The target was the endodeoxyribonuclease RusA from Cellulosilyticum: MAIRFTVPGEPKGKARPRVFNQGGKSHAMTPQDTLSYESLVKWVFTNTMEARKLQGEIEAKIVAMYPIPKAMTKKNRQLIDEGKLHPTKKPDLDNVAKIILDSLNKVAFDDDSQVTRLIVEKHFSDNPRVEVTLIERFEKK

The starting antibody Fv, numbered sequentially along each chain, was: VH: EVQLQESGAELMKPGASVKISCKATGYTDEDLFIEWIKQRPGHSLEWIGEILVSLGSTYYNEKVKGKVTFTADASSNTAYMQLSSLTSEDSAVYYCARSDYTTLYWGQGTTLTVSS VL: DIELTQSPATLSVTPGDSVSLSCRASQSILTNLHWYQQKSHESPRLLIKYANERASGIPSRFSGSGSGTDFTLSINSVETEDFGVYFCQQSRKKPYTFGGGTKLDIK

Backbone model:
């Protein structure tokens, strides 16, 4: 009961809706690039052979691979190669987790409330991507 | 540093069954996925399937349906592959490999020879 | 199943030559393609993951490129230790599949 897939491209984060007050009214907006990335996540998942809707408790692991800056020093590149240096730039991990899980709602699970354990990490890579593992620990009968 | 140790070479007769082991040591990740791969001389490599050692969850290549059974012992980080009803077509090197986000880090291989 | 077609089947070169090895997928596998080297009587060794990311400890003379269906492994200035069989593997869809391999031989 494990599903693994890789979303290609630089990690994206879920932008929080902005609230606009215009004469006592509030508006929420979703950025256009967030919508495009969500479609990619859904497409990659649904085209995975083991893809199915999970019914039980889910452990989700999300590993975001960020691009290595071109201006990176040789010392820092060596630290990256040794696994000792990690990205400290946007998008923040909570926003990465949010967009991945939102994209999978009604597709991989009925509601992301089924996720009872969430592991999120960021690393540098020459191939930017997001690696996702969904493990159904307990089947709901 | 994770290391994979497979059981030693096997010489078997047709119709027998064999169980090959793959023990992971130095493993620090919470979830160990073990892939099994068959290599015959003059043939392409064939992915047999995988097992998640912690839960015993399996996925088999349809081509090995009824031939292969995976099991695991989570307490020892050991995966097992059992081959049944052996024929000469089962003679091969069988690798276990640790799967790190679907890329493979291979063990040393187990040579199985099935001869009459 | 996703077929991977490698070409050429054999490539004879002199040390110091630069070479390119091709892997073509029967359908898009995004960047989910990995390259391995297998020397005689050894287990396969990971060279490149996700089309272009060198694995830890792999010399910089090895590089990978491509996405979708067409992928290339390049070896700049082949060394005597590089002779062996190179194969690609896709992990986009199960069953995972392998190319038939390219044998890099000394001329």
């Amino acid at each position: 009961m494990a599903i693994r897939f890789t979303v290609p491209g630089e990690p994206k984060g879920k932008a929080r809706p902005r609230v606009f007050n215009q004469g006592g009214k509030s508006h929420a907006m979703t950025p256009q690039d967030t919508l495009s990335y969500e479609s990619l996540v859904k497409w990659v998942f649904t085209n995975t052979m083991e893809a199915r809707k999970l019914q039980g408790e889910i452990e989700a692991k999300i590993v975001a691979m960020y691009p290595i800056p071109k201006a990176m020093t040789k010392k820092n590149r060596q630290l990256i190669d040794e696994g000792k240096l990690h990205p400290t730039k946007k998008p923040d991990l909570d926003n990465v987790a949010k967009i991945i899980l939102d994209s999978l709602n009604k597709v991989a699970f009925d509601d992301d409330s089924q996720v009872t354990r969430l592991i999120v990490e960021k690393h540098f890579s020459d191939n930017p991507r997001v690696e996702v593992t969904l493990i159904e620990r307990f089947e709901k009968k | 540093e994770v290391q994979l140790q497979e059981s030693g070479a096997e010489l078997m007769k047709p119709g027998a069954s064999v169980k090959i082991s793959c023990k992971a040591t130095g493993y620090t990740d919470e979830d160990l996925f073990i892939e099994w791969i068959k290599q015959r001389p003059g043939h392409s490599l064939e992915w047999i399937g995988e097992i998640l050692v912690s839960l015993g969850s399996t996925y088999y290549n349809e081509k090995v349906k009824g031939k292969v059974t995976f099991t695991a012992d989570a307490s020892s980080n050991t995966a097992y592959m059992q081959l049944s009803s052996l024929t000469s077509e089962d003679s091969a090197v069988y690798y276990c490999a640790r799967s790190d986000y679907t890329t493979l880090y291979w063990g040393q291989g187990t040579t199985l020879t099935v001869s009459s | 199943d996703i077929e991977l077609t490698q070409s050429p089947a054999t490539l004879s070169v002199t040390p110091g030559d630069s070479v390119s090895l091709s892997c073509r997928a029967s359908q898009s596998i995004l960047t989910n393609l990995h390259w391995y080297q297998q020397k005689s009587h050894e287990s396969p060794r990971l060279l490149i993951k996700y089309a272009n990311e060198r694995a830890s400890g792999i010399p910089s003379r090895f590089s990978g490129s491509g996405s979708g269906t067409d992928f290339t492994l390049s070896i700049n200035s082949v060394e005597t230790e590089d002779f062996g069989v190179y194969f690609c593997q896709q992990s986009r869809k199960k069953p995972y599949t392998f190319g038939g391999g390219t044998k890099l031989d000394i001329k």

All structures and outcomes here were computed rather than measured, with each effect judged by comparing predicted interfaces.

The first candidate had histidine in place of light-chain Asn52, which hydrogen-bonded to the target's Asn127. The modelled interaction became far weaker, and the starting design remained the current lead. The antibody could not be placed reliably, so I could only infer that a ring fitted poorly where a small amide had met this target loop.

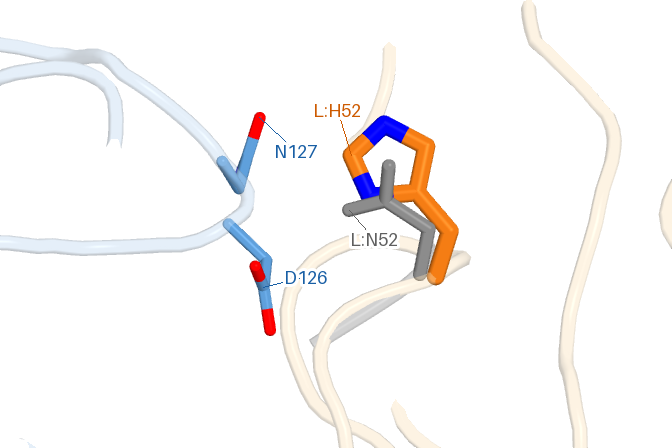
Histidine (orange) in place of light-chain Asn52 (gray), with the target's Asp126 and Asn127 in blue. Each close-up shows one of several predicted models, with close polar atoms joined by dashes; the text follows the consensus of the predictions, so the two can differ.

Next came glutamine in place of light-chain Leu30, which lay against the target's Pro8 and Trp43. This greatly weakened the modelled interaction and left no dependable pose. Proline and tryptophan offer largely nonpolar surfaces, which probably gave a polar amide little in return for shedding its water.

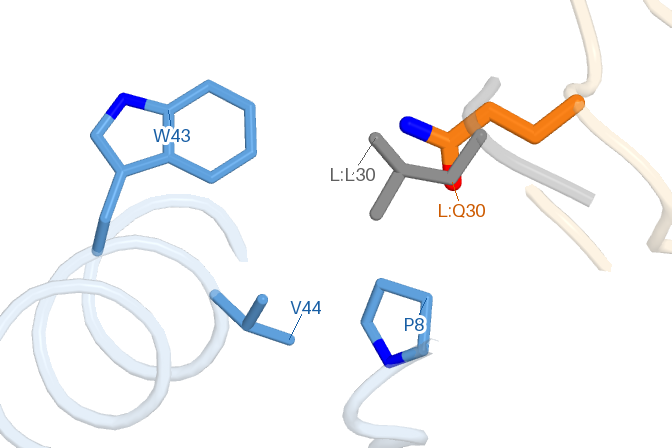
Glutamine in place of light-chain Leu30, near the target's Pro8, Trp43 and Val44.

The third candidate combined lysine in place of heavy-chain Thr102, which grazed the target's Arg4, with serine in place of light-chain Arg92, which rested on the target's Asn47. The modelled interaction was essentially unchanged, and neither mutation was kept. The lysine lay along Arg4 and hydrogen-bonded to its backbone, while the serine found no stable partner. A gain may have offset a loss, or both may have mattered little.

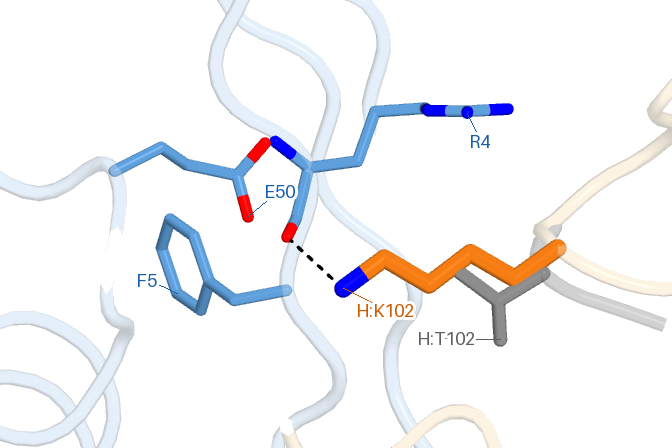
Lysine in place of heavy-chain Thr102, with the target's Arg4, Phe5 and Glu50.

Phenylalanine was then tried in place of heavy-chain Leu52, which made a hydrophobic contact with the target's Ile135. The modelled interaction came out much weaker, without a trustworthy arrangement of the complex. Since both side chains are nonpolar, I suspected the size and rigidity of the ring.

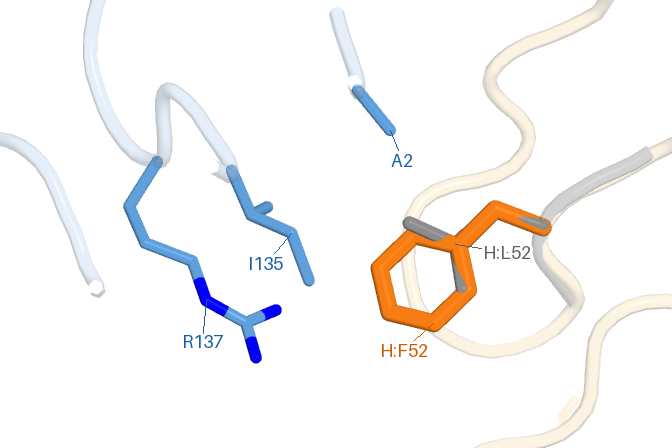
Phenylalanine in place of heavy-chain Leu52, overlaid on the earlier pose beside the target's Ala2, Ile135 and Arg137.

Another candidate put glutamine in place of light-chain Asn32 and lysine in place of light-chain Tyr50. The asparagine only brushed the target's Thr6, whereas the tyrosine hydrogen-bonded to Thr6 and lay across it and the target's Asn127 and Arg129. Together the mutations made the modelled interaction far weaker. No reliable pose emerged. Trading a ring for a positive charge beside an arginine seemed the likelier cause, though the glutamine could have contributed.

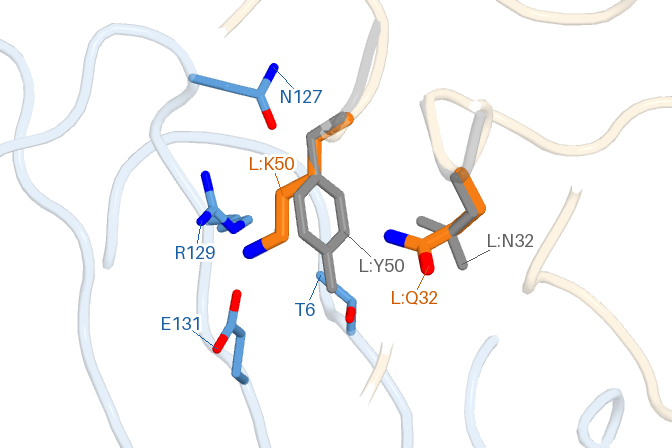
Lysine in place of light-chain Tyr50 and glutamine in place of light-chain Asn32, overlaid on the earlier pose with the target's Thr6, Asn127, Arg129 and Glu131.

Histidine in place of heavy-chain Asp31 came together with proline in place of light-chain Ser56. The aspartate touched the target's Ile135 and formed a salt bridge with its Arg137, but also sat near its Glu59; the serine had no lasting target contact. The modelled interaction got stronger, and this candidate became the current lead, carrying both mutations forward. The histidine kept the Ile135 contact and hydrogen-bonded to Glu59, while heavy-chain Glu30 took over the bridge to Arg137. Relief of repulsion between the acids was a plausible reason, although the proline, also without a steady contact, might have helped by stiffening its loop.

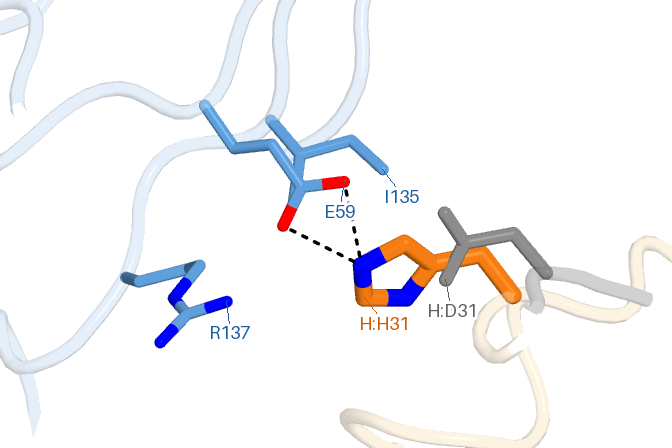
Histidine in place of heavy-chain Asp31, with the target's Glu59, Ile135 and Arg137.

The following candidate had methionine in place of heavy-chain His31, the partner of the target's Glu59 and Ile135, and aspartate in place of heavy-chain Phe33, which covered the target's Ala2, Arg4 and Thr133. A far weaker modelled interaction resulted, with no credible placement of the antibody. Stripping an aromatic ring from these strands could have been costly, as could losing the histidine's hydrogen bond, and the effects could not be separated.

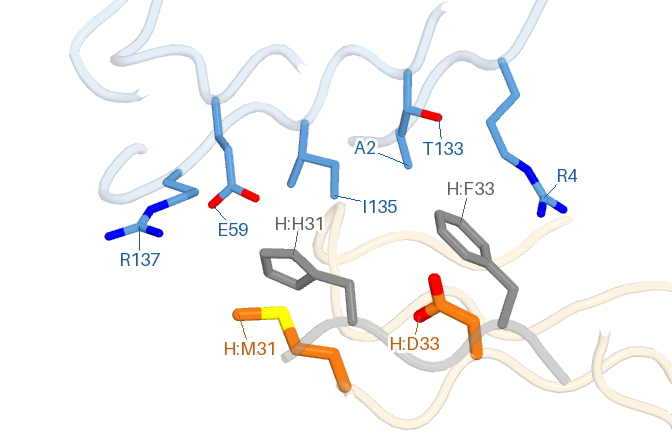
Aspartate in place of heavy-chain Phe33 and methionine in place of heavy-chain His31, overlaid on the earlier pose with the target's Ala2, Arg4, Glu59, Thr133 and Ile135.

Isoleucine went in place of heavy-chain Glu30, which bridged to the target's Arg117 and Arg137 while lying close to its Glu59. The modelled interaction weakened. The isoleucine only skimmed Glu59 and Arg117, and although heavy-chain Asp29 now paired with the target's Lys61, the original salt bridges had apparently been worth more than the nearby repulsion cost.

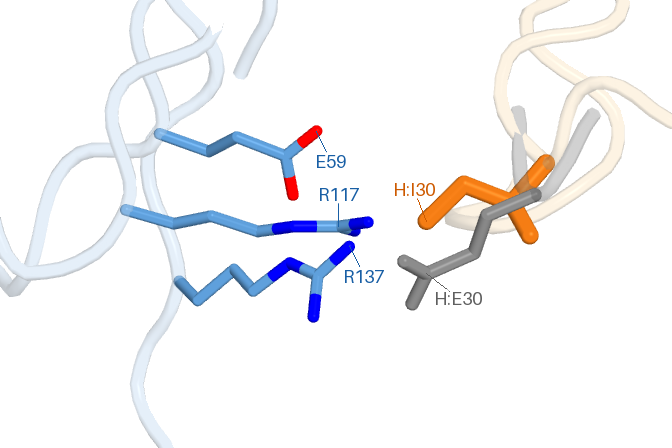
Isoleucine in place of heavy-chain Glu30, with the target's Glu59, Arg117 and Arg137.

Serine was tried in place of light-chain Tyr50, whose side chain spanned the target's Thr6, Asn127 and Arg129. Compared with the current lead, the modelled interaction was much weaker. The serine retained only a hydrogen bond from its backbone to Asn127. Together with the earlier lysine candidate, this suggested that the patch needed the reach and broad face of the ring, which a short hydroxyl side chain could not supply.

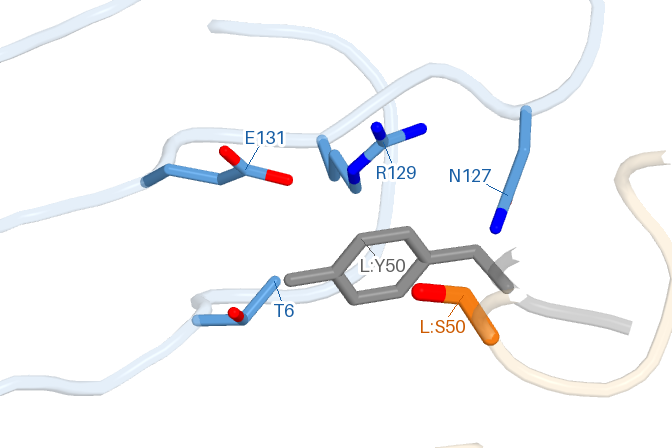
Serine in place of light-chain Tyr50, with the target's Thr6, Asn127, Arg129 and Glu131.

Valine in place of heavy-chain His31 was paired with aspartate in place of light-chain Glu53. The histidine contacted the target's Glu59 and Ile135, and the glutamate hydrogen-bonded to the target's Ser125 and bridged to its Arg129. This pair gave a weaker modelled interaction. Valine still touched Ile135 but could not bond to Glu59, while aspartate kept the glutamate's partners but brought its charge near the target's Asp126. Either change could have been responsible.

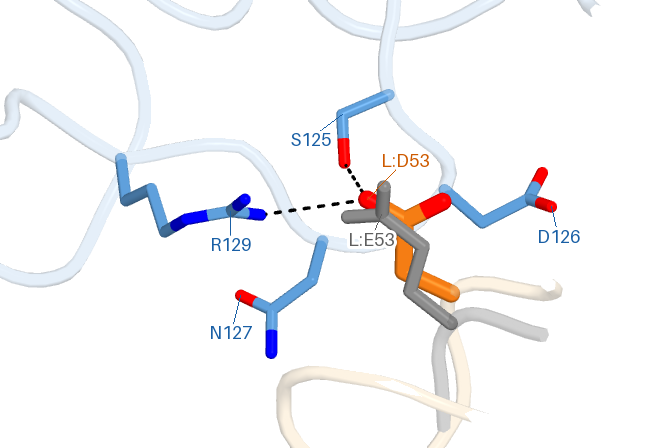
Aspartate in place of light-chain Glu53, with the target's Ser125, Asp126, Asn127 and Arg129.

Then came tyrosine in place of light-chain Leu30, the residue nestled against the target's Pro8 and Trp43. The modelled interaction got weaker. The ring kept Trp43 and reached the target's Gln32, but lost Pro8. Given the glutamine result as well, this spot seemed to prefer a compact, nonpolar side chain.

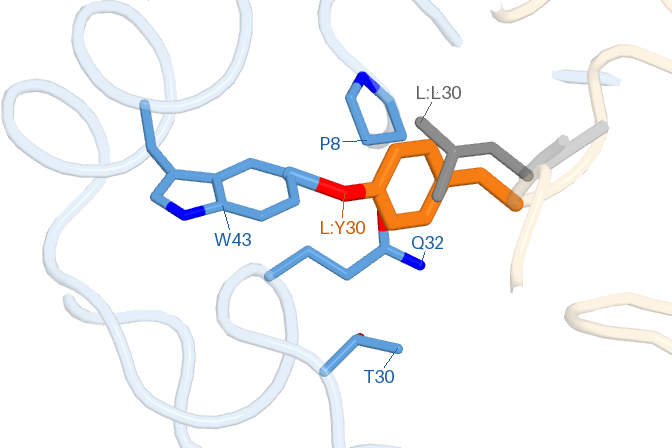
Tyrosine in place of light-chain Leu30, with the target's Pro8, Thr30, Gln32 and Trp43.

The next candidate carried asparagine in place of heavy-chain Tyr59, which leaned on the target's Met49, and glutamine in place of heavy-chain Thr102, which just reached the target's Arg4. The modelled interaction held about steady, and the current lead was retained. The asparagine made only glancing contact with the target's Met49 and Glu50. The glutamine gained a hydrogen bond to the target's Thr6 as light-chain Tyr50 lost its own, so that bond may simply have changed hands.

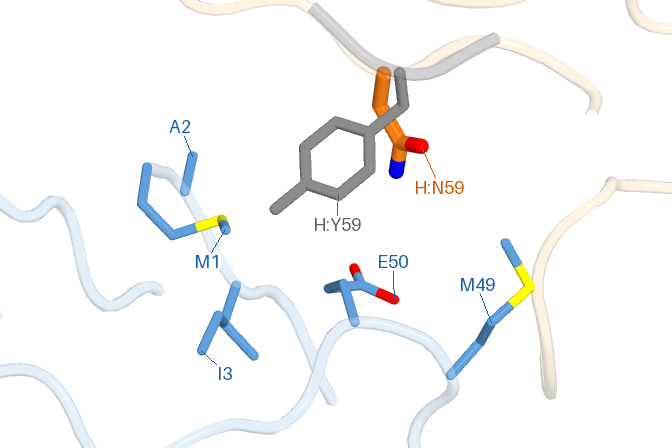
Asparagine in place of heavy-chain Tyr59, with the target's Met1, Ala2, Ile3, Met49 and Glu50.

Tryptophan was put in place of heavy-chain Ser99, which hydrogen-bonded to the target's Arg4. The modelled interaction weakened sharply, and the pose became too uncertain to read. Arg4 had also been held by heavy-chain Phe33, Glu35 and Glu50, so there was probably no room for an indole among them.

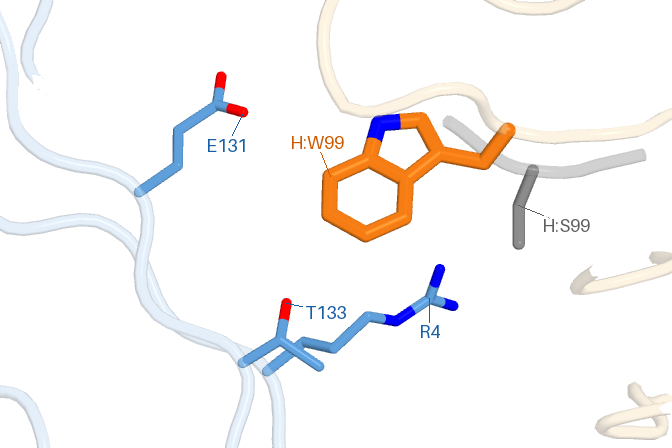
Tryptophan in place of heavy-chain Ser99, with the target's Arg4, Glu131 and Thr133.

Valine followed in place of light-chain Ala51, which had no persistent contact with the target. The modelled interaction grew stronger, and the valine joined the current lead. It only brushed the target's Asn127, too little to explain the result directly. Neighbouring light-chain Asn52 now rested on the target's Asp126, however, so the branched side chain may have adjusted how the loop sat.

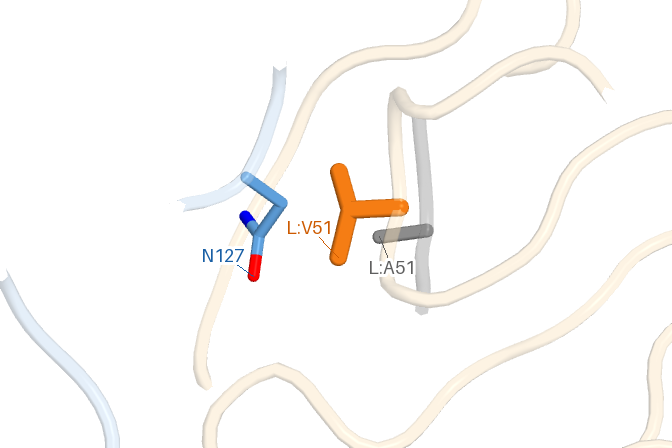
Valine in place of light-chain Ala51, beside the target's Asn127.

Histidine was then tried in place of heavy-chain Tyr101, whose ring lay on the target's Val63 and Glu131 and whose backbone hydrogen-bonded to the target's Arg4. The modelled interaction became far stronger, making this candidate the current lead. The histidine settled against the target's Arg4, Glu131 and Val132, and hydrogen-bonded to its Thr6, Thr133 and Phe5 backbone. Heavy-chain Thr102 also closed onto Arg4, and light-chain Arg92 and Lys93 gained contacts on the target helix bearing Val44 and Asn47. A smaller ring, able to both donate and accept hydrogen bonds, probably suited the polar groups along these strands better.

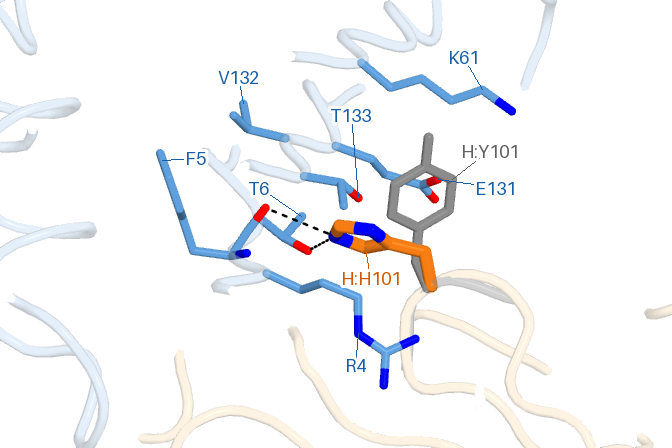
Histidine in place of heavy-chain Tyr101, with the target's Arg4, Phe5, Thr6, Glu131, Val132 and Thr133.

Another candidate had tyrosine in place of heavy-chain Thr102, which now sat against the target's Arg4. The modelled interaction turned weaker. The tyrosine touched Arg4 and hydrogen-bonded to it, but heavy-chain His101 lost its bond to the target's Thr133, and heavy-chain Asp100 came near the like charge of the target's Glu131. Flexible lysine and glutamine had been tolerated here in earlier paired mutations, so the rigid ring may have displaced the loop.

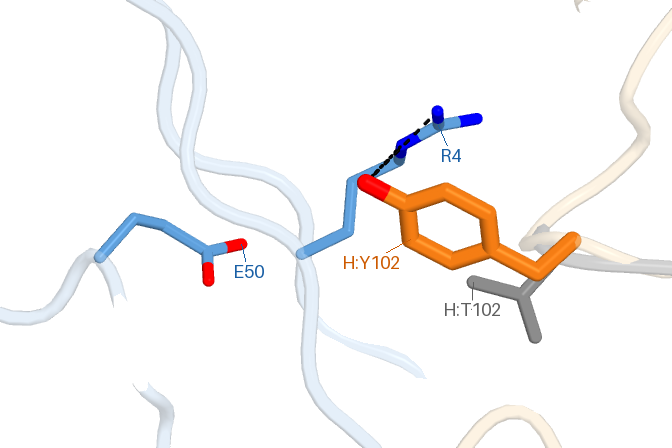
Tyrosine in place of heavy-chain Thr102, with the target's Arg4 and Glu50.

The best design overall carried heavy-chain His31 and His101 with light-chain Val51 and Pro56. Its interface was confidently predicted, and its modelled interaction was far stronger than that of the starting design. Its sequence was: VH: EVQLQESGAELMKPGASVKISCKATGYTDEHLFIEWIKQRPGHSLEWIGEILVSLGSTYYNEKVKGKVTFTADASSNTAYMQLSSLTSEDSAVYYCARSDHTTLYWGQGTTLTVSS VL: DIELTQSPATLSVTPGDSVSLSCRASQSILTNLHWYQQKSHESPRLLIKYVNERAPGIPSRFSGSGSGTDFTLSINSVETEDFGVYFCQQSRKKPYTFGGGTKLDIK

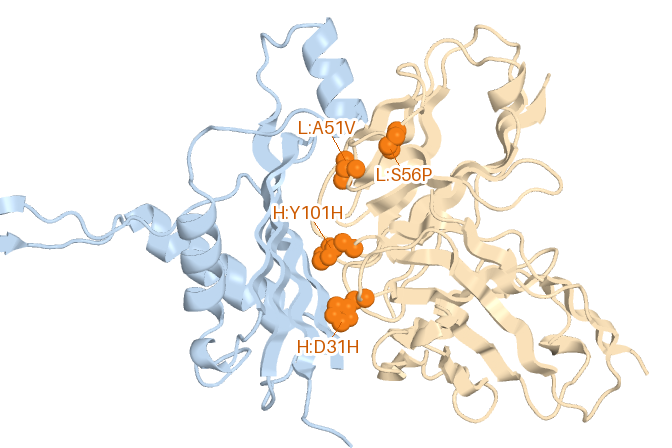
The final complex, with the target in pale blue, the antibody in pale orange and the side chains that differ from the start as orange spheres.

The predictions favored a binder that surrounded the target's Arg4 with the acids of heavy-chain Glu35 and Glu50, the ring of heavy-chain Phe33 and a small heavy-chain Ser99, while heavy-chain His101 hydrogen-bonded to the strands alongside. Near the target's Glu59, they preferred a hydrogen-bonding histidine at heavy-chain position 31, yet an acid at position 30, where it could pair with the target's Arg117. Along the target's Ser125 to Arg129, they favored light-chain Tyr50, Val51, Asn52 and Glu53: a broad ring, a small branched residue, a short amide and a long acid. Leucine suited both hydrophobic spots, light-chain position 30 on the target's Pro8 and Trp43, and heavy-chain position 52 on its Ile135. The predictions argued against rings at those leucines or at light-chain position 52, against large aromatics at heavy-chain positions 99 and 102, and against a polar residue at light-chain position 30 or a small one at light-chain position 50.